Biochemist: The target is a DUF2180 family protein: MKMKCYICKEQGKDTDAVAICIVCGMGVCMEHLVREEVPLWKGDYPFPARKMKKTVPRILCVICHEAYQEE

The starting antibody Fv, numbered sequentially along each chain, is: VH: QVQLQQSGPRLVRPSQTLSLTCAISGDSTGVLIIKQSWIRQSPSRGLEWLGRTTLAFGQRNDYAVSVKSRITVNPDTSRNQFTLQLNSVTPEDTALYYCAREDLGAKNGKPTYKFYWGQGTLVTVSS VL: QSALTQPASVSGSPGQSITISCTGTSSDVGRKNSVNWYQQHPDKAPKVLLYEVSKHASGVSSRFSGSKSGNTASLTISGLQAEDQADYHCSSLARDRTWVFGGGTKLTVL

Here is the predicted structure of the unmutated complex.
């Protein structure tokens, strides 16, 4: 069973997913994903987290990406 | 490709409701999120964001604190337009009013944004 | 009152580079990267130049660049041309999900 792009499904299309959105967990195709480089954070309770120099890639659907930009 | 055409009255009396319409023509392909905003401009205050409707799976409205009690921004997709209503106007609401639209999609792992502005409507609030 | 601070005016000669600052707070400019820049010629609507601090809107020249440090965003125009003479505005998303604008900057090309 192949995972499908949920955005394409809402548009009446049947397209295979190539990734999973890390936020909503839904499958997304190449046309509907956004790839970002994000900083890593490190912290030990009770100290505040600190930003590391290393970044990692993350994949979001365009809907969740927009929601995070406005948080 | 998308164009915005504004319409509405240019003179409104104090305490009345200001109503403006932004008609949308043309099409965009691949649009997933639509944001429809109203912004006004005056010499004394410069550009001032009034509010926005975001259309994705549902609808979300956000309004500036200064007008939140008096403003409504409404989509009207069946007529391919969106509207502004601002109640209980005073001379301080005199300004050049703009509608704006932002189309968000994605392609090849990157968000795509397109921005459109109406031509502006000068509204005078006066007795 | 999260108005963003811009210089009232700046000037430069053709071929030079100029920078326009936009200073806000940790609740807006310093919070996230939702900072836009607009160009406005007389009697025309604003045009989006940059969004998300440094990304170009469609058709915008690479002579326009943007950056942000702390609570201050900057628009830099390199290779200044006569047609760059205009008003320049910044905006930022604030913590309360509203957008706030700077007061605008009039650029004069000498």
């Amino acid at each position: 069973m192949k995972m499908k792009c949920y955005i394409c499904k809402e548009q009446g299309k049947d397209t295979d997913a190539v990734a999973i959105c890390i936020v909503c967990g839904m499958g997304v195709c190449m046309e509907h994903l956004v790839r970002e480089e994000v900083p890593l954070w490190k912290g030990d309770y009770p100290f505040p987290a600190r930003k590391m120099k290393k970044t990692v890639p993350r994949i979001l659907c365009v809907i969740c990406h927009e929601a995070y930009q406005e948080e | 490709q998308v164009q915005l055409q504004q319409s509405g009255p240019r003179l409104v009396r104090p305490s009345q409701t200001l109503s403006l319409t932004c008609a949308i023509s043309g099409d965009s392909t691949g649009v997933l999120i639509i944001k429809q905003s109203w912004i006004r401009q005056s010499p004394s205050r410069g550009l001032e964001w009034l509010g926005r409707t975001t259309l994705a799976f549902g609808q979300r409205n956000d309004y500036a604190v200064s007008v939140k009690s008096r403003i409504t921004v409404n989509p009207d997709t069946s007529r391919n337009q969106f509207t502004l209503q601002l109640n209980s106007v005073t001379p301080e609401d005199t300004a050049l009013y703009y509608c704006a639209r932002e189309d968000l999609g994605a392609k090849n792992g990157k968000p795509t944004y397109k921005f459109y502005w109406g031509q502006g409507t000068l509204v005078t609030v006066s007795s | 009152q999260s108005a963003l601070t811009q210089p009232a005016s700046v000037s430069g000669s053709p071929g030079q580079s100029i920078t326009i600052s936009c200073t806000g707070t940790s609740s807006d400019v310093g919070r996230k990267n939702s900072v836009n820049w607009y160009q406005q010629h007389p009697d025309k609507a604003p045009k989006v130049l940059l969004y998300e601090v440094s990304k170009h809107a469609s058709g915008v020249s690479s002579r326009f660049s943007g950056s942000k440090s702390g609570n201050t965003a900057s628009l830099t125009i390199s290779g200044l041309q006569a047609e760059d003479q205009a008003d320049y505005h910044c905006s930022s998303l604030a913590r309360d999900r509203t957008w706030v604008f700077g007061g605008g900057t009039k650029l004069t090309v000498l």

Structural biologist: All structures and binding outcomes here are computed, not measured.

Biochemist: Heavy-chain A106, in CDR-H3, rests against target H32 and V62. Does A106K improve binding over the starting design?

Structural biologist: No, predicted binding declines, and no reliable pose emerges. A charge may be unwelcome beside that partly nonpolar patch. The starting design remains the incumbent.

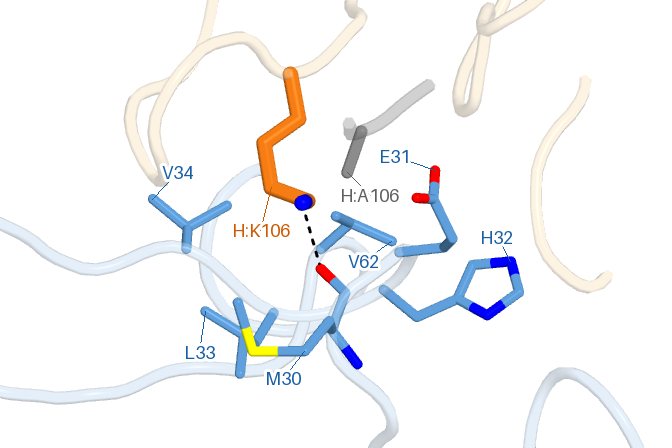
Heavy-chain A106K near target H32 and V62, with the old side chain gray, the new one orange and target residues blue. Here and below, any dashes link polar atoms that lie close in one sampled model; the text counts only contacts that most of the models share.

Biochemist: In CDR-L3, light-chain L93 touches target E70, while R97 salt-bridges it and hydrogen-bonds its backbone. Is L93I+R97M likely to strengthen binding?

Structural biologist: No, it is expected to weaken it, and the pose is uncertain. Methionine cannot keep the salt bridge, though either mutation could be responsible.

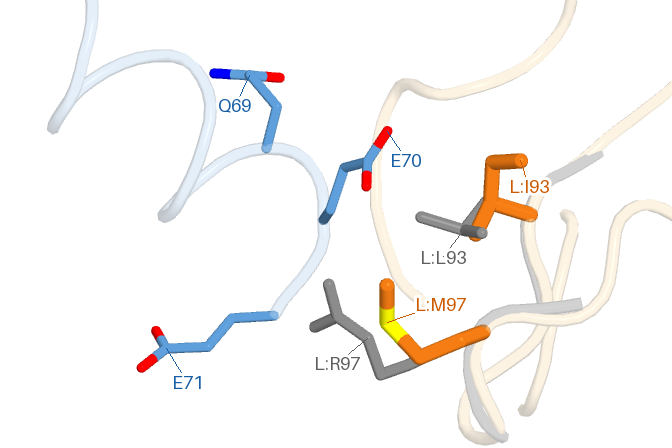
Light-chain L93I+R97M overlaid on the earlier pose, near target E70.

Biochemist: Heavy-chain L32, in CDR-H1, contacts target H32 and V62. Light-chain K32, in CDR-L1, hydrogen-bonds the target backbone at Y68 and E71. Verdict on heavy-chain L32D + light-chain K32I?

Structural biologist: Detrimental, by prediction, with no trustworthy structure. Plausibly, aspartate spoils a hydrophobic contact while isoleucine removes a hydrogen-bond donor.

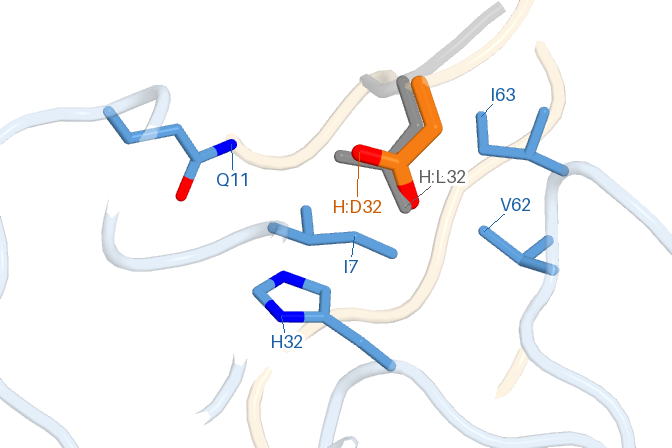
Heavy-chain L32D overlaid on the earlier pose, near target H32 and V62.

Biochemist: Heavy-chain I33 lies against target I63 and E66, and Y113, in CDR-H3, hydrogen-bonds that glutamate. Does I33E+Y113S damage the interface?

Structural biologist: Yes, modelled binding suffers. The geometry is unresolved, but the added acid may repel target E66, and serine may be too short to reach it.

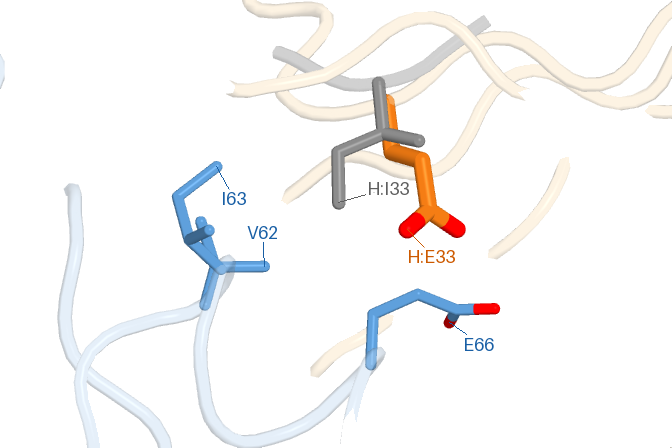
Heavy-chain I33E overlaid on the earlier pose, near target I63 and E66.

Biochemist: Light-chain R31, in CDR-L1, hydrogen-bonds the backbone of target E71. Is R31N better, worse or the same?

Structural biologist: Worse in the prediction, without a dependable pose. The shorter asparagine probably cannot span that gap.

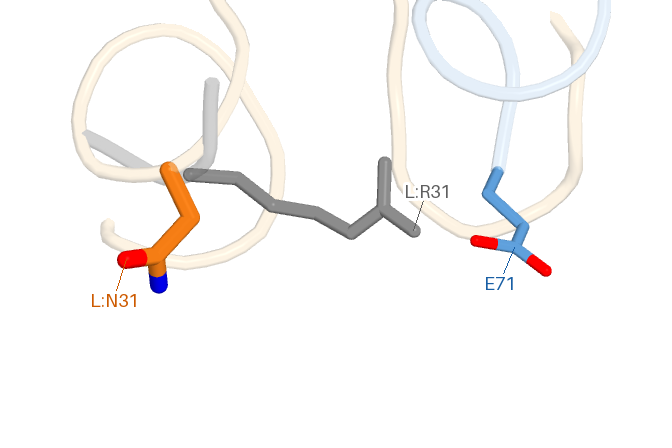
Light-chain R31N overlaid on the earlier pose, near target E71.

Biochemist: Heavy-chain R52, in CDR-H2, salt-bridges target E70, and heavy-chain Y113 bonds to target E66. After R52Y+Y113R, does binding go down?

Structural biologist: Yes, computed binding falls, and the antibody's placement is unclear. Losing the salt bridge may be the cost, but this round cannot separate the mutations.

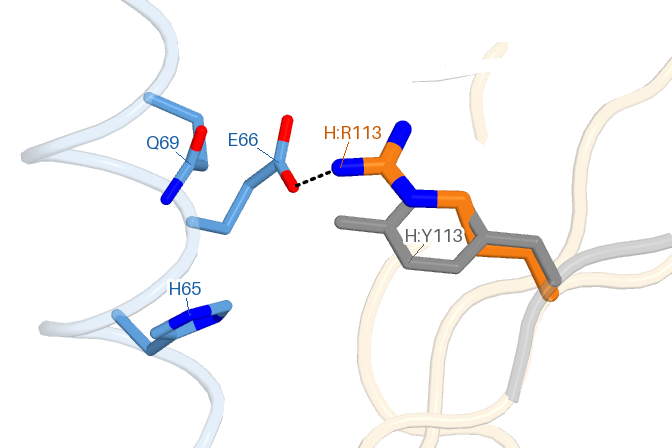
Heavy-chain Y113R near target H65, E66 and Q69.

Biochemist: Light-chain S34, in CDR-L1, hydrogen-bonds the backbone of target Q69, while heavy-chain Y113 meets target E66. Does heavy-chain Y113R + light-chain S34L improve on the incumbent?

Structural biologist: Yes, predicted binding improves, and both carry forward. Arginine salt-bridges target E66 and leucine settles against E70. Heavy-chain A56 gains contact with target I63, though light-chain K32 stops packing against target E71. Charge pairing and added packing could both contribute.

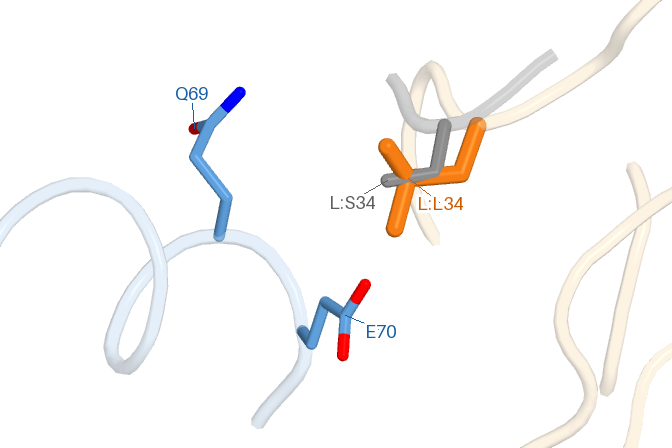
Light-chain S34L near target Q69 and E70.

Biochemist: Back to heavy-chain A106, against target H32 and V62. Is A106M likely to strengthen binding?

Structural biologist: No, it is predicted to be neutral, so alanine stays. Methionine also reaches target E31, and light-chain R97 bridges to target E71, but CDR-H3 loses target V34 and R35. The gains and losses may cancel.

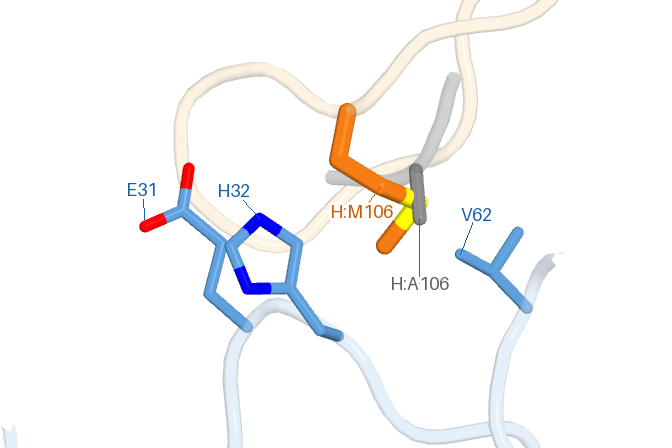
Heavy-chain A106M near target E31, H32 and V62, with the old binder overlaid on the new pose.

Biochemist: Near that alanine, heavy-chain G109 shares a backbone hydrogen bond with target R35. Verdict on A106W+G109Q?

Structural biologist: Neutral, as modelled, and neither is kept. Tryptophan covers target E31, H32 and V62, while glutamine trades the backbone bond for contact with E31. Heavy-chain L32 and A56 lose their packing, so the bulk seems to redistribute contacts without net benefit.

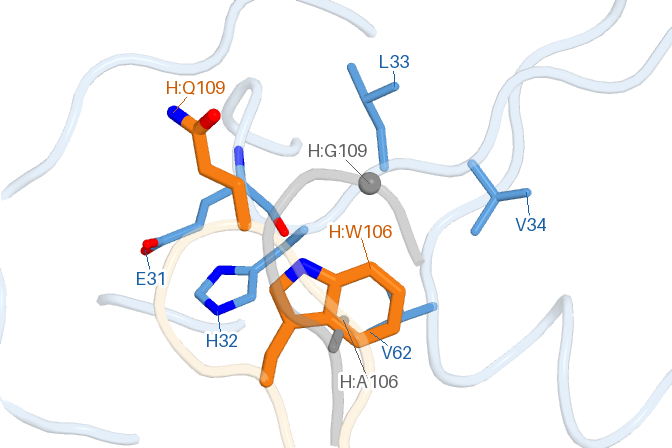
Heavy-chain A106W+G109Q near target E31, H32 and V62, with the old binder overlaid on the new pose.

Biochemist: Light-chain L93 leans on target E70. Does L93K damage the interface?

Structural biologist: Yes, predicted binding suffers badly, leaving no credible pose. Despite the nearby acid, this spot may need nonpolar packing, and burying lysine is costly.

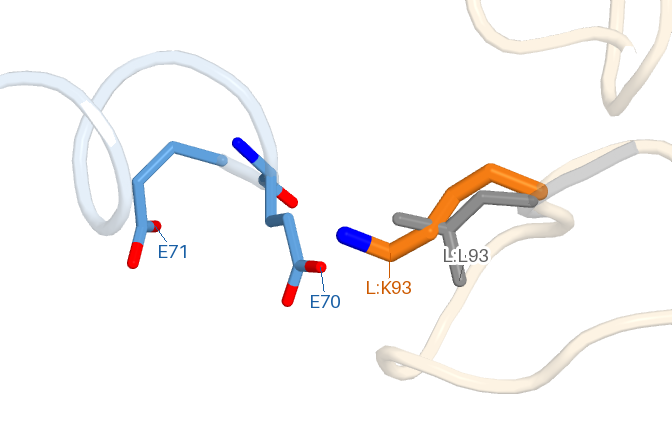
Light-chain L93K overlaid on the earlier pose, near target E70 and E71.

Biochemist: Light-chain E52, in CDR-L2, grazes target Q69, and light-chain R97 salt-bridges target E70. How does E52S+R97Y compare with the incumbent?

Structural biologist: It is predicted to be worse. Serine makes no lasting contact, and tyrosine lies against target E71. Heavy-chain A56 loses target I63, and light-chain K32 its bond to target Y68. The missing salt bridge is a likely contributor.

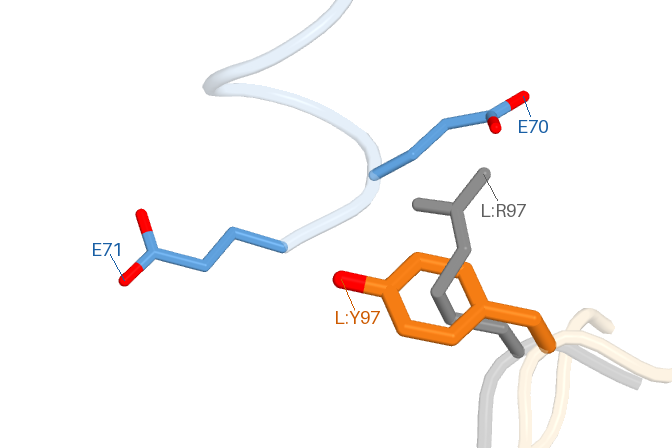
Light-chain R97Y near target E70 and E71.

Biochemist: Heavy-chain R52 also pairs with target E70. With R52Y alone, does binding drop?

Structural biologist: Yes, computed binding drops steeply, with no settled pose. This isolates the mutation and suggests that the salt bridge is a major anchor.

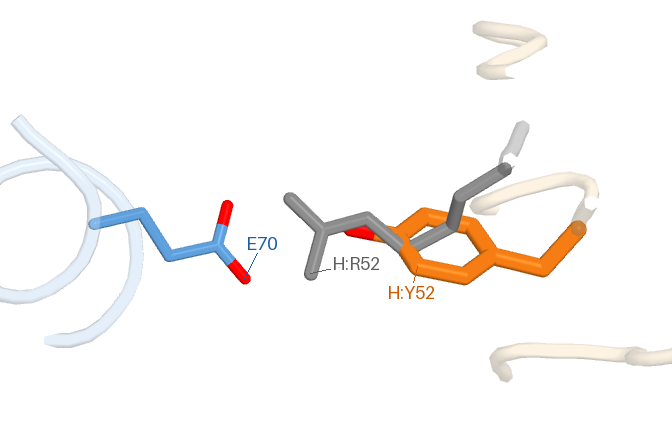
Heavy-chain R52Y near target E70.

Biochemist: Heavy-chain G109 meets target R35 backbone to backbone. Does G109E improve binding?

Structural biologist: No, predicted binding is on a par, so glycine stays. Glutamate keeps that bond, salt-bridges target R35 and touches M30 and L33. The contacts don't explain why nothing is gained.

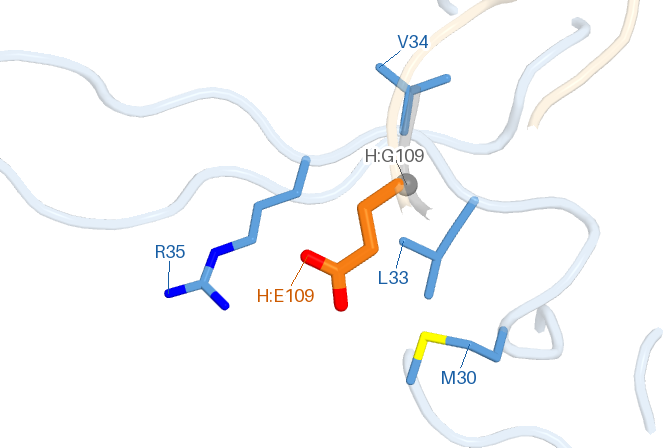
Heavy-chain G109E near target M30, L33 and R35.

Biochemist: Heavy-chain K35, in CDR-H1, salt-bridges target E66 and E70. Light-chain K32 bonds to the target backbone at Y68, Q69 and E71. Is heavy-chain K35Y + light-chain K32R likely to strengthen binding?

Structural biologist: No, weaker binding is expected. Tyrosine touches and hydrogen-bonds target E66, and arginine keeps only the bond to E71. Heavy-chain contacts with target I7, R35 and I63 are also lost. A neutral hydrogen bond is probably a poor substitute for the salt bridges, though both mutations may matter.

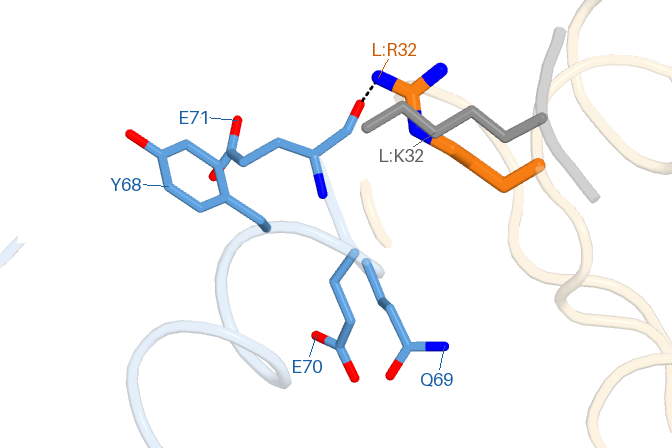
Light-chain K32R near target Y68, Q69 and E71.

Biochemist: Heavy-chain L104, in CDR-H3, presses against target E66. Verdict on L104I?

Structural biologist: Beneficial in the prediction, and it joins the incumbent. Isoleucine keeps that contact, and heavy-chain R113 gains a hydrogen bond to target Q69. Branching nearer the backbone may help position the loop.

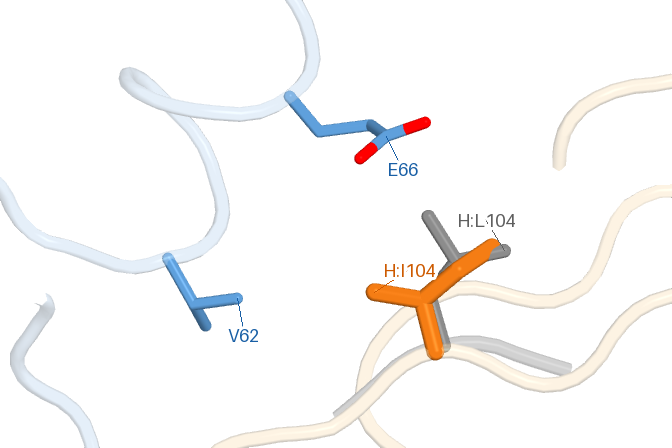
Heavy-chain L104I near target V62 and E66.

Biochemist: Heavy-chain I104 now touches target E66, and heavy-chain K35 bridges target E66 and E70. Does K35R+I104W damage the interface?

Structural biologist: Yes, modelled binding suffers severely, and no convincing pose remains. The charge is preserved, so two larger side chains may be crowding target E66.

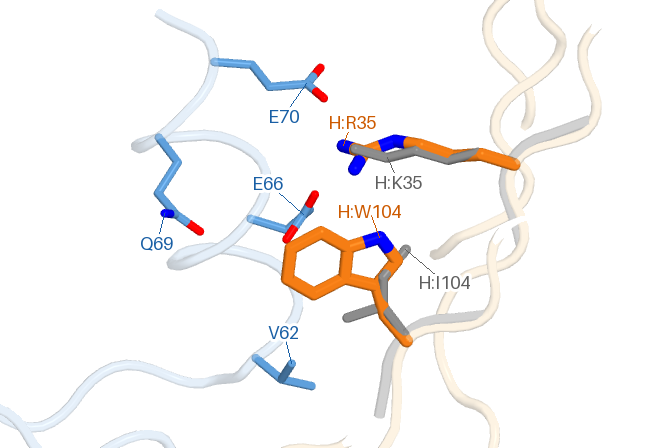
Heavy-chain K35R+I104W overlaid on the earlier pose, near target E66 and E70.

Biochemist: Heavy-chain P111, in CDR-H3, contacts target V34, and light-chain L34 contacts target E70. Is heavy-chain P111K + light-chain L34S better, worse or the same?

Structural biologist: About the same, by prediction, so the incumbent stands. Lysine touches target V62, hydrogen-bonds H65 and Q69, and salt-bridges E66. Serine only brushes target Q69, and heavy-chain R113 loses its bond there, perhaps offsetting those gains.

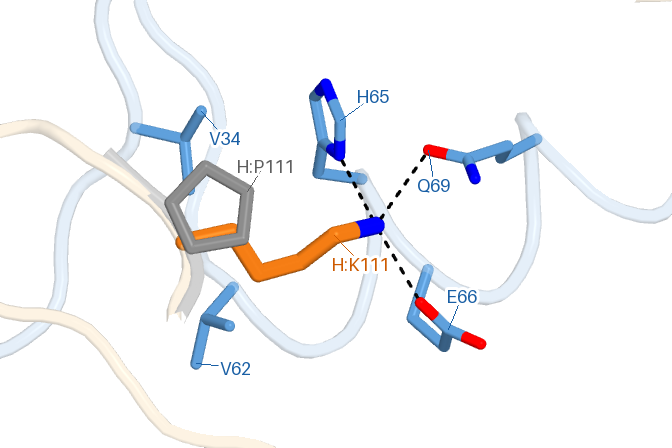
Heavy-chain P111K near target V34, H65, E66 and Q69.

Biochemist: Heavy-chain L32 sits on target H32 and V62, and heavy-chain P111 on target V34. After L32I+P111V, does binding go down?

Structural biologist: No, predicted binding goes up, and both are kept. Isoleucine adds target I7 and I63 to the existing contacts, while valine retains V34. Broader hydrophobic packing is a plausible reason, though neither mutation is tested alone.

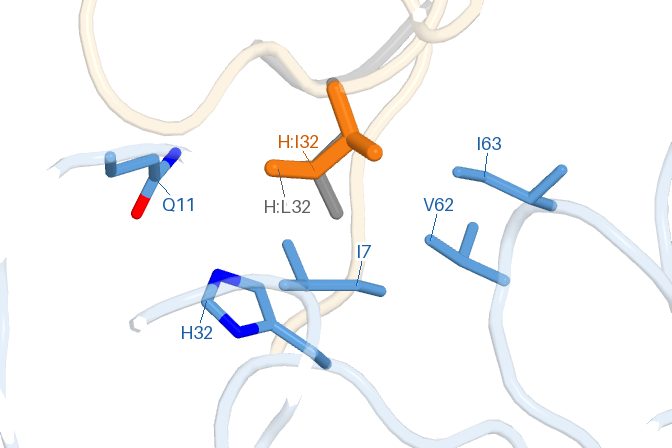
Heavy-chain L32I near target I7, H32, V62 and I63.

Biochemist: Which design ranks highest overall?

Structural biologist: The one with heavy-chain L32I+L104I+P111V+Y113R and light-chain S34L. It has a confidently modelled interface and is predicted to bind far better than the start: VH: QVQLQQSGPRLVRPSQTLSLTCAISGDSTGVIIIKQSWIRQSPSRGLEWLGRTTLAFGQRNDYAVSVKSRITVNPDTSRNQFTLQLNSVTPEDTALYYCAREDIGAKNGKVTRKFYWGQGTLVTVSS VL: QSALTQPASVSGSPGQSITISCTGTSSDVGRKNLVNWYQQHPDKAPKVLLYEVSKHASGVSSRFSGSKSGNTASLTISGLQAEDQADYHCSSLARDRTWVFGGGTKLTVL

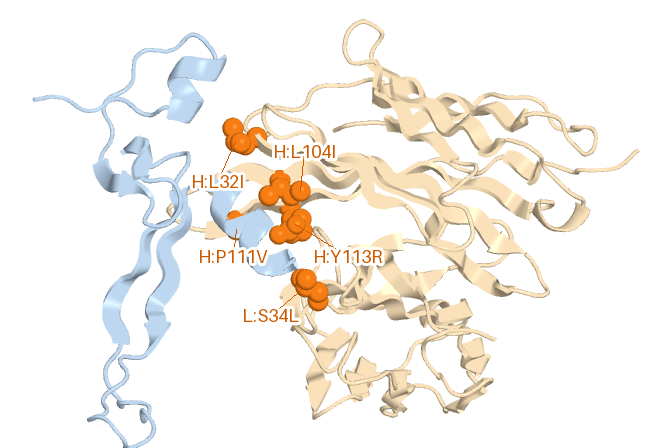
The final complex, with the target pale blue, the binder pale orange and side chains that differ from the start as orange spheres.

Biochemist: What does this target want from a binder?

Structural biologist: The predictions favor well-placed positive charges around its acidic helix. Heavy-chain K35 spans target E66 and E70, heavy-chain R113 pairs with the former, and heavy-chain R52 and light-chain R97 with the latter. Long hydrogen-bond donors, light-chain R31 and K32, hold the target's C-terminal backbone.

They also favor nonpolar packing. Heavy-chain I32, I33 and F57 cover the target's I7, V62 and I63 patch, while aliphatic heavy-chain I104 and light-chain L34 and L93 flank the glutamates.

They argue against removing the salt bridges or putting lysine at light-chain 93 or heavy-chain 106. Less directly, paired mutations warn against acids at heavy-chain 32 and 33 and extra bulk at heavy-chain 35 and 104. Added contacts around target M30 to R35 bring no predicted gain.